User: An exposed phenylalanine sits on a strand of my target, the catalytic subunit of molybdopterin synthase from Acidobacteriota. How does a 66-residue minibinder fit around it?

Target: MMYLTHEPIDLAALLAAPRPSDGAVCLFVGVIRNESEGGETVAIEYQAYEEMAESELAHVAASISQEWPPAVVRICHRLGRLSVGEPSVAILVTAPHRETAFAACRLAIEWLKEWVPIWKKEIRPDGSGEWVEPTSRSMLSDTLLSPKWRQEELP

Starting binder: MIEKMPREALEVLLEVLKALKEQVEEGREVELWLADDDDGTPYFAEKPFDEEYVEKAIEEVEKELQ

Folding the sequences together gives this model.
């Protein structure tokens, strides 16, 4: 479905999604903090090439559901300028049993951070902004560390 | 843990805990990671928790918001 939004993440709506057969829920929420390597941060601006980022998010969700078949992965990442404390990303994994839900959720968190090309700009109190050096491996390398679907494309 | 969270993040945590309480009441096992978006350091990471625990967590967050 849609994985990116320019609106505040509706966590209550997300948590209404578990199926009657789901016995376990794992929720990850990333929130903006007021502090970074470069000093005080008052806001974060997230940008992406939206079609590419949507495609990569869909592949992360699908790949995890294939690896953990009963699991359903829902991801919502907000774009635009966010204030301190606002959620930037939410990942919900539901599954019949907790072992699956919790393991799949941790993998989804890791793959999202490693493979999805979303950039952030840290905004200082004086209004100046600085793009953060990417930690996403997809922006640093197209090697074996890429998800399976990316490895079938040219290097 | 929660005593060092920004107020805005505490408000998010409270909203999330209330919604997760409903999941626990329906008999679901729940894990929550509320974390710093920069390096993933968790402000709150609990798994799994029962109804009594989630009620205490809500009370504790409400106390911090006073």

Advisor: That residue is the target's Phe28. The binder's first strand pairs with the strand carrying it through backbone hydrogen bonds, and the binder's first helix lies alongside. Every structure and binding outcome here is computed, not measured. Each trial alters the parent, the best binder so far, and the contacts I name are target residues unless I say otherwise.

User: What happens with Asp36 to Pro, Asp37 to Lys, Asp38 to Gly and Tyr43 to Asn together?

Advisor: At the first strand's end, Asp36 forms a salt bridge with Arg33. In the following loop, Asp37 hydrogen-bonds to Val31 and Tyr46, and Asp38 pairs with Lys120. Tyr43, on the second strand, rests on Val31. The modelled interaction gets weaker. Pro36 still touches Arg33, but the other three lose steady contact. The lost polar links probably matter, though no single replacement can be blamed.

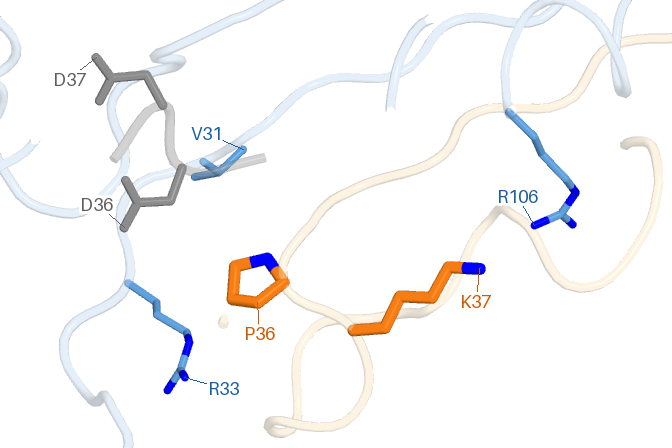
Binder Asp37 to Lys and Asp36 to Pro near target Val31, Arg33 and Arg106, with old side chains gray, new ones orange and target residues blue. These views use one predicted model apiece and draw its polar contacts as dashes; the text goes by what most predictions agree on, which may be fewer bonds.

User: And Asp38 to Glu alone?

Advisor: Asp38 lies near Glu122 as well as its partner Lys120. Predicted binding is about the same. Glu38 keeps both the salt bridge and the like-charged neighbour, so the extra length seems to change little.

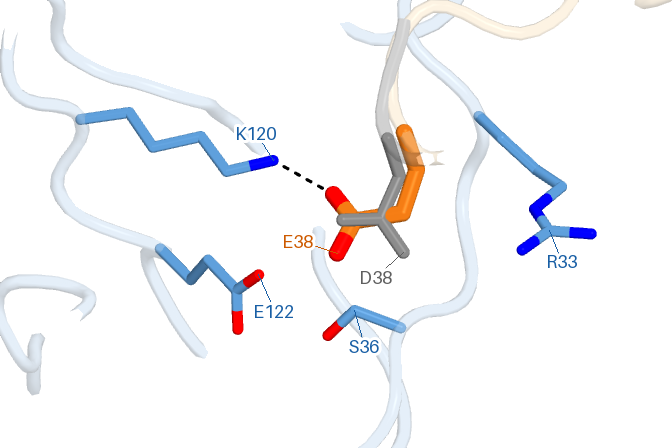
Binder Asp38 to Glu near target Arg33, Lys120 and Glu122.

User: What about Glu15 to Asp?

Advisor: Glu15, in the first helix, only grazes Leu11 and Ala12. The modelled interaction holds steady. Asp15 has no lasting contact, but there was apparently little to lose.

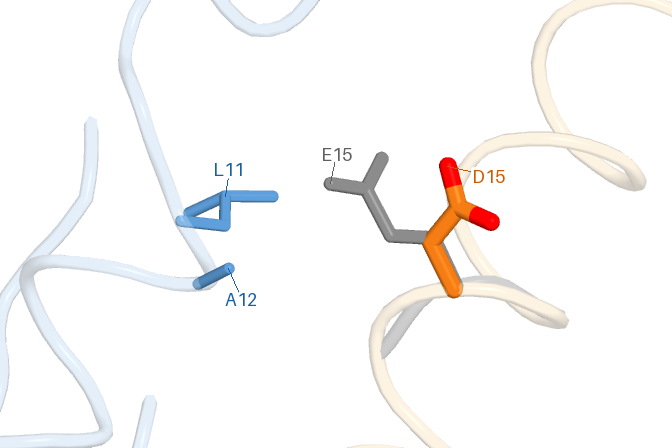
Binder Glu15 to Asp beside target Leu11 and Ala12.

User: Does Glu29 to Asp matter?

Advisor: Glu29, on the first strand, makes backbone bonds with Gly23 and Val25 and a salt bridge with Arg98. The prediction hardly moves. Asp29 keeps the backbone bonds and touches Ala24 and Arg98 without the bridge, which suggests the bridge is dispensable.

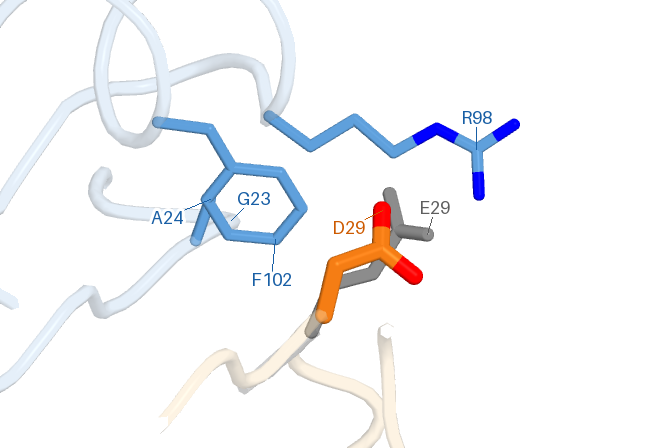
Binder Glu29 to Asp among target Gly23, Ala24, Arg98 and Phe102.

User: Suppose we combine Leu32 to Gln, Asp38 to Glu, Asp39 to Ala and Pro48 to Lys.

Advisor: Leu32, mid-strand, lies against Leu27, and Asp38 pairs with Lys120. The loop residue Asp39 just brushes Arg33, as Pro48 does Arg98 and Phe102. The modelled interaction gets much weaker. Gln32 still meets Leu27, Glu38 keeps its bridge, Ala39 reaches Phe28 and Lys113, and Lys48 has no steady partner. A polar amide against leucine is a plausible cause, but it is not isolated.

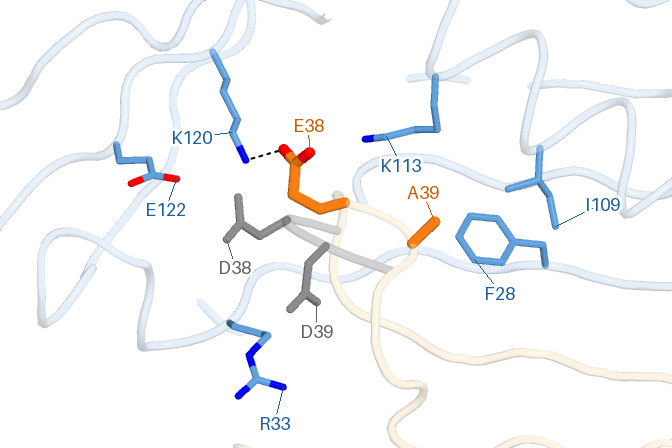
Binder Asp38 to Glu and Asp39 to Ala near target Phe28, Lys113 and Lys120.

User: How does Trp33 to Thr fare?

Advisor: Trp33 sits against Phe28, its backbone bonded to Leu27 and Val29. The modelled interaction gets stronger, and this design becomes the parent. Thr33 has the same partners, so contacts don't explain the gain. Threonine's preference for strands may help.

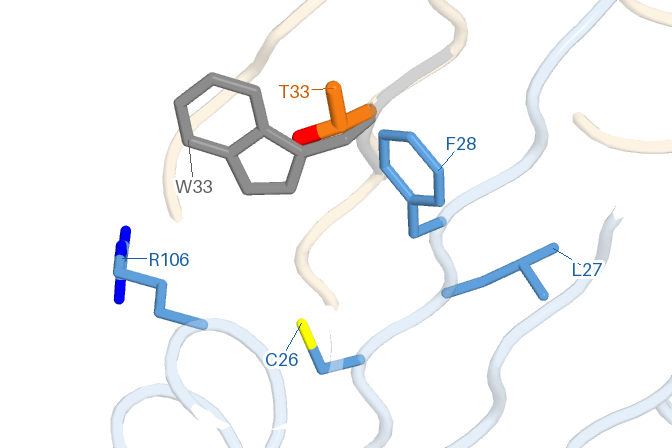
Binder Trp33 to Thr beside target Cys26, Leu27 and Phe28.

User: What does Arg28 to Phe do?

Advisor: The binder's Arg28, in the loop before the strand, touches Pro18 and Gly23 and hydrogen-bonds to the backbone of Arg19 and Asp22. Predicted binding stays level. The ring covers Pro18 and Asp22 through Val25, perhaps making up in packing for the lost bonds.

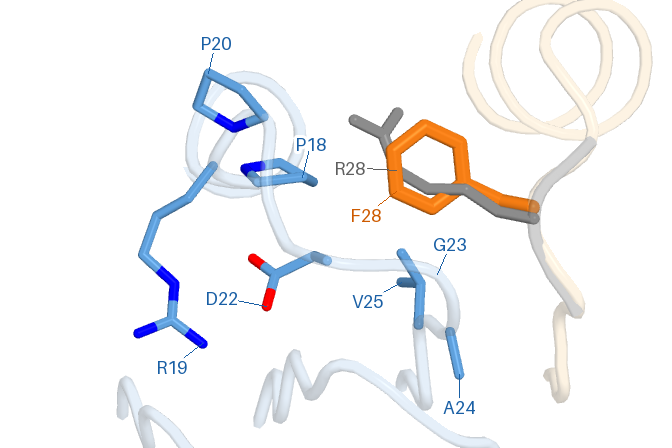
Binder Arg28 to Phe against target Pro18 and Asp22 through Val25.

User: And Glu29 to Asp on this parent?

Advisor: Glu29 still has its backbone bonds and its bridge to Arg98. Again the modelled interaction is essentially unchanged. This time Asp29 keeps the bridge too, so its presence seems to make little difference.

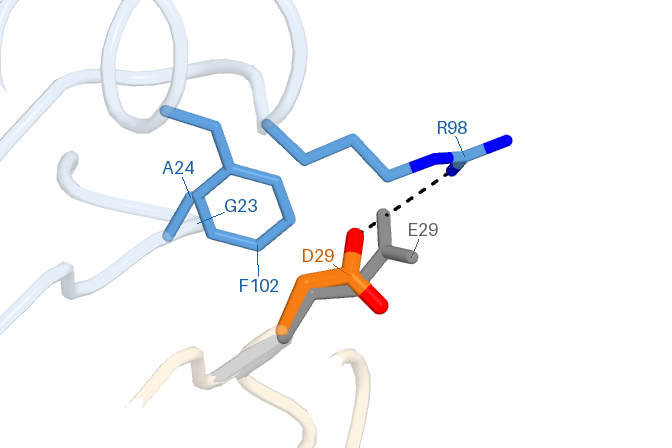
Binder Glu29 to Asp near target Ala24 and Arg98.

User: What comes of Pro6 to Tyr?

Advisor: Pro6, just before the first helix, nestles against Val84 and Gly85. The modelled interaction weakens. Tyr6 keeps Val84, reaches Arg33 and hydrogen-bonds to Asn34, but leaves Gly85. Proline's compact, rigid ring may position the helix better.

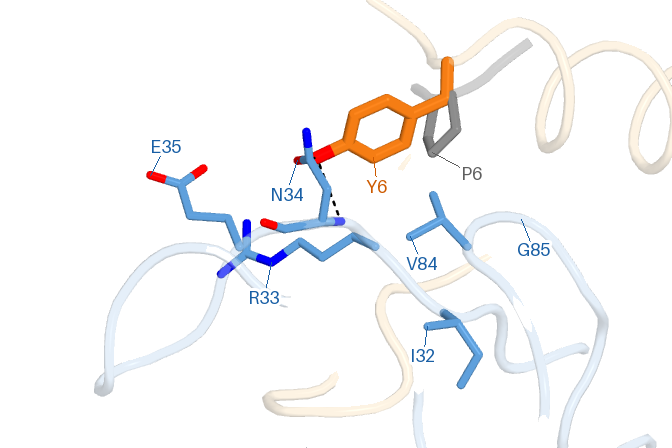
Binder Pro6 to Tyr near target Arg33, Asn34, Val84 and Gly85.

User: Take Glu8 to Leu, Arg28 to Phe, Glu31 to Ser and Ala35 to Ile together.

Advisor: In the helix, Glu8 touches Gly85 near the like-charged Glu86, while Arg28 holds the target loop around Asp22. On the strand, Glu31 meets Cys26 and Phe102, and Ala35 meets the target's Phe28. The result is a weaker modelled interaction. Leu8 adds Glu86, the new ring again trades hydrogen bonds for packing, and Ser31 and Ile35 keep the strand pairing. Glu31's salt bridge to Arg106 is gone, and the binder's Ala19 leaves Leu15. Either could contribute, but the cause is unresolved.

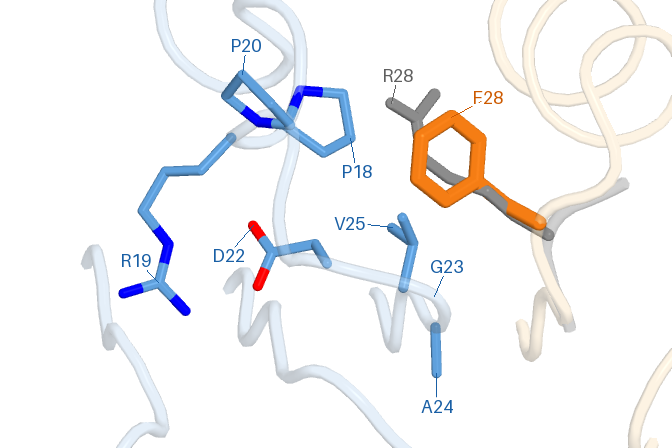
Binder Arg28 to Phe near target Pro18, Asp22, Gly23 and Val25.

User: What about Glu8 to Lys?

Advisor: Glu8 rests on Gly85, its negative charge close to Glu86. The modelled interaction gets stronger, so Lys8 is carried forward. It lies against both residues and probably relieves repulsion, although no salt bridge appears.

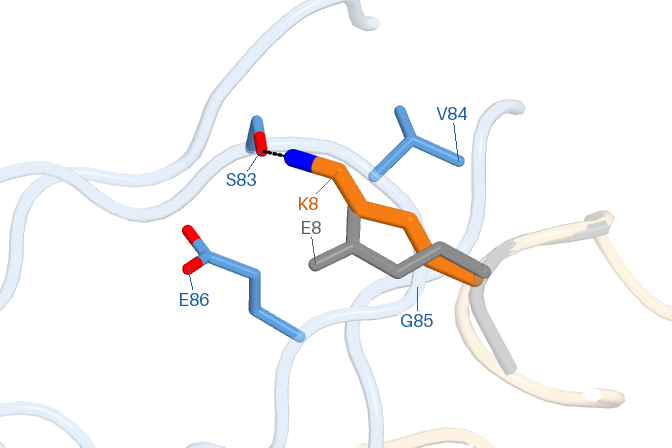
Binder Glu8 to Lys beside target Gly85 and Glu86.

User: And Asp39 to Phe?

Advisor: Asp39 has only its glancing contact with Arg33. Predicted binding is much as before. Phe39 reaches a largely hydrophobic patch of Phe28, Val89, Ile109, Leu112 and Lys113, but the binder's Asp37 loses its bond to Tyr46 and its packing against Val31. Gain and loss may cancel.

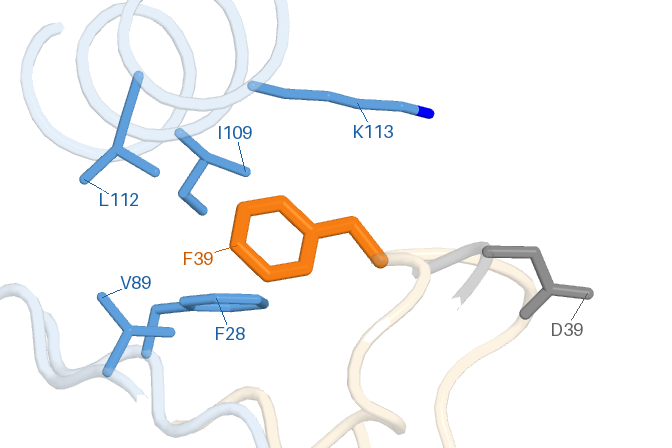
Binder Asp39 to Phe near target Phe28, Val89, Ile109, Leu112 and Lys113.

User: What if Asp39 to Phe comes with Leu32 to Phe, Leu34 to Ile and Asp37 to Asn?

Advisor: Leu32 covers Leu27, Leu34 covers Val29 and Val31, Asp37 bonds to Val31 and Tyr46, and Asp39 skims Arg33. The modelled interaction strengthens, and all four enter the parent. Phe32 and Ile34 keep their hydrophobic partners, and Phe39 meets Phe28, Leu112 and Lys113. Asn37 retains both bonds and adds one to Arg33's backbone. It may let the loop hold on while Phe39 settles in, but the credit belongs to the set.

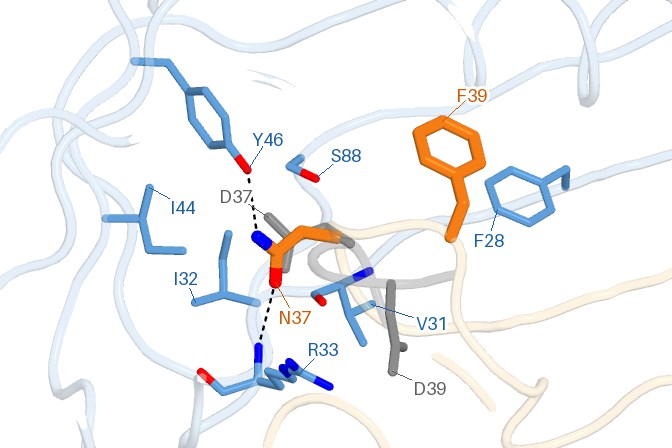
Binder Asp37 to Asn and Asp39 to Phe near target Phe28, Val31, Arg33 and Tyr46.

User: How does Pro6 to Tyr behave now?

Advisor: Pro6 still sits on Val84 and Gly85. Once more the modelled interaction gets weaker. Tyr6 bonds to Asn34 as before, while both it and the binder's Ala9 lose Gly85, consistent with a bulky ring disturbing the helix's fit.

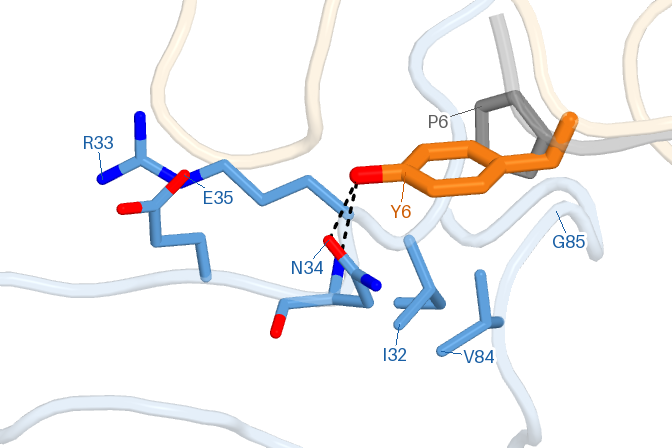
Binder Pro6 to Tyr beside target Asn34, Val84 and Gly85.

User: What about Glu29 to Arg?

Advisor: Glu29 pairs with Arg98 and bonds to the backbone of Gly23 and Val25. There is no real change in predicted binding. Arg29 puts a positive charge near Arg98 yet keeps the backbone bonds, which likely matter more than charge here.

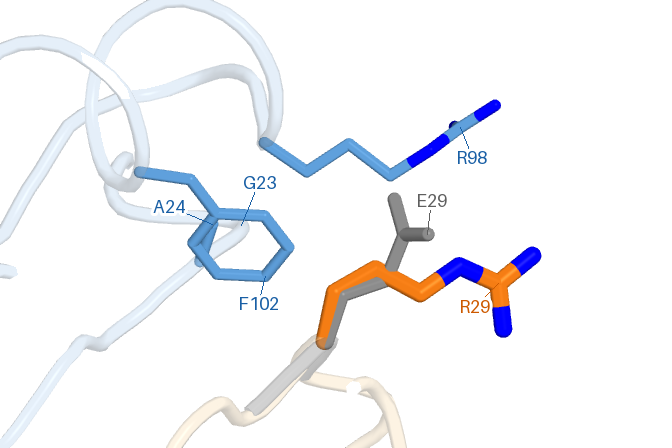
Binder Glu29 to Arg near target Gly23, Ala24 and Arg98.

User: And Phe32 to Gly?

Advisor: Phe32 lies against Leu27. The modelled interaction becomes far weaker. Gly32 scarcely reaches Leu27, and the binder's Ile34 loses Val29, although its Val16 and Leu20 now touch Leu27. Glycine probably both strips hydrophobic cover and loosens the strand.

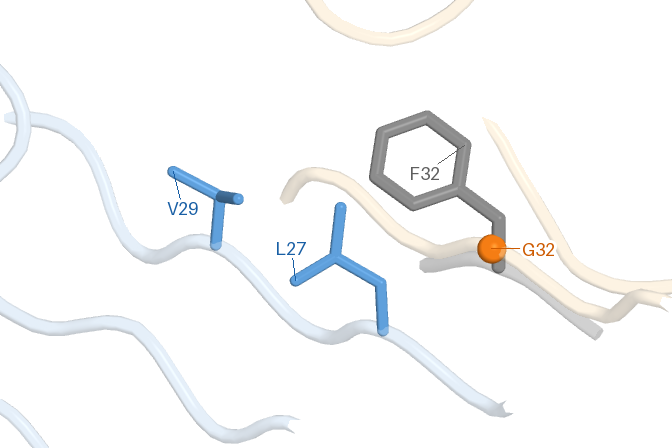
Binder Phe32 to Gly near target Leu27 and Val29.

User: Which design comes out best, and what does this target want?

Advisor: The best carries Lys8, Phe32, Thr33, Ile34, Asn37 and Phe39. Its interface is confidently modelled, and its predicted binding is far stronger than the starting binder's.

Best binder: MIEKMPRKALEVLLEVLKALKEQVEEGREVEFTIADNDFGTPYFAEKPFDEEYVEKAIEEVEKELQ

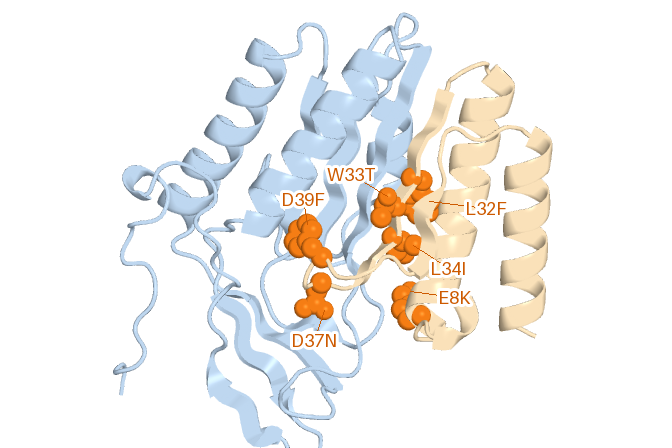
The final complex, with target pale blue, binder pale orange and side chains that differ from the start as orange spheres.

The predictions favor a binder strand paired with the target from Gly23 to Val31. It carries hydrophobic side chains at 32 and 34 over the target's Leu27, Val29 and Val31, and threonine rather than tryptophan at 33. The following loop does well with Asn37 bonded to the target's Tyr46, an acid at 38 facing its Lys120, and Phe39 against its Phe28, though Phe39 alone brings no gain. Near the target's Gly85 and Glu86, proline is favored at 6 and lysine over glutamate at 8. Binder positions 15, 28 and 29 tolerate the single replacements tried. The predictions argue against glycine, and possibly glutamine, at 32, tyrosine at 6, and stripping the polar contacts from 36 to 38 together.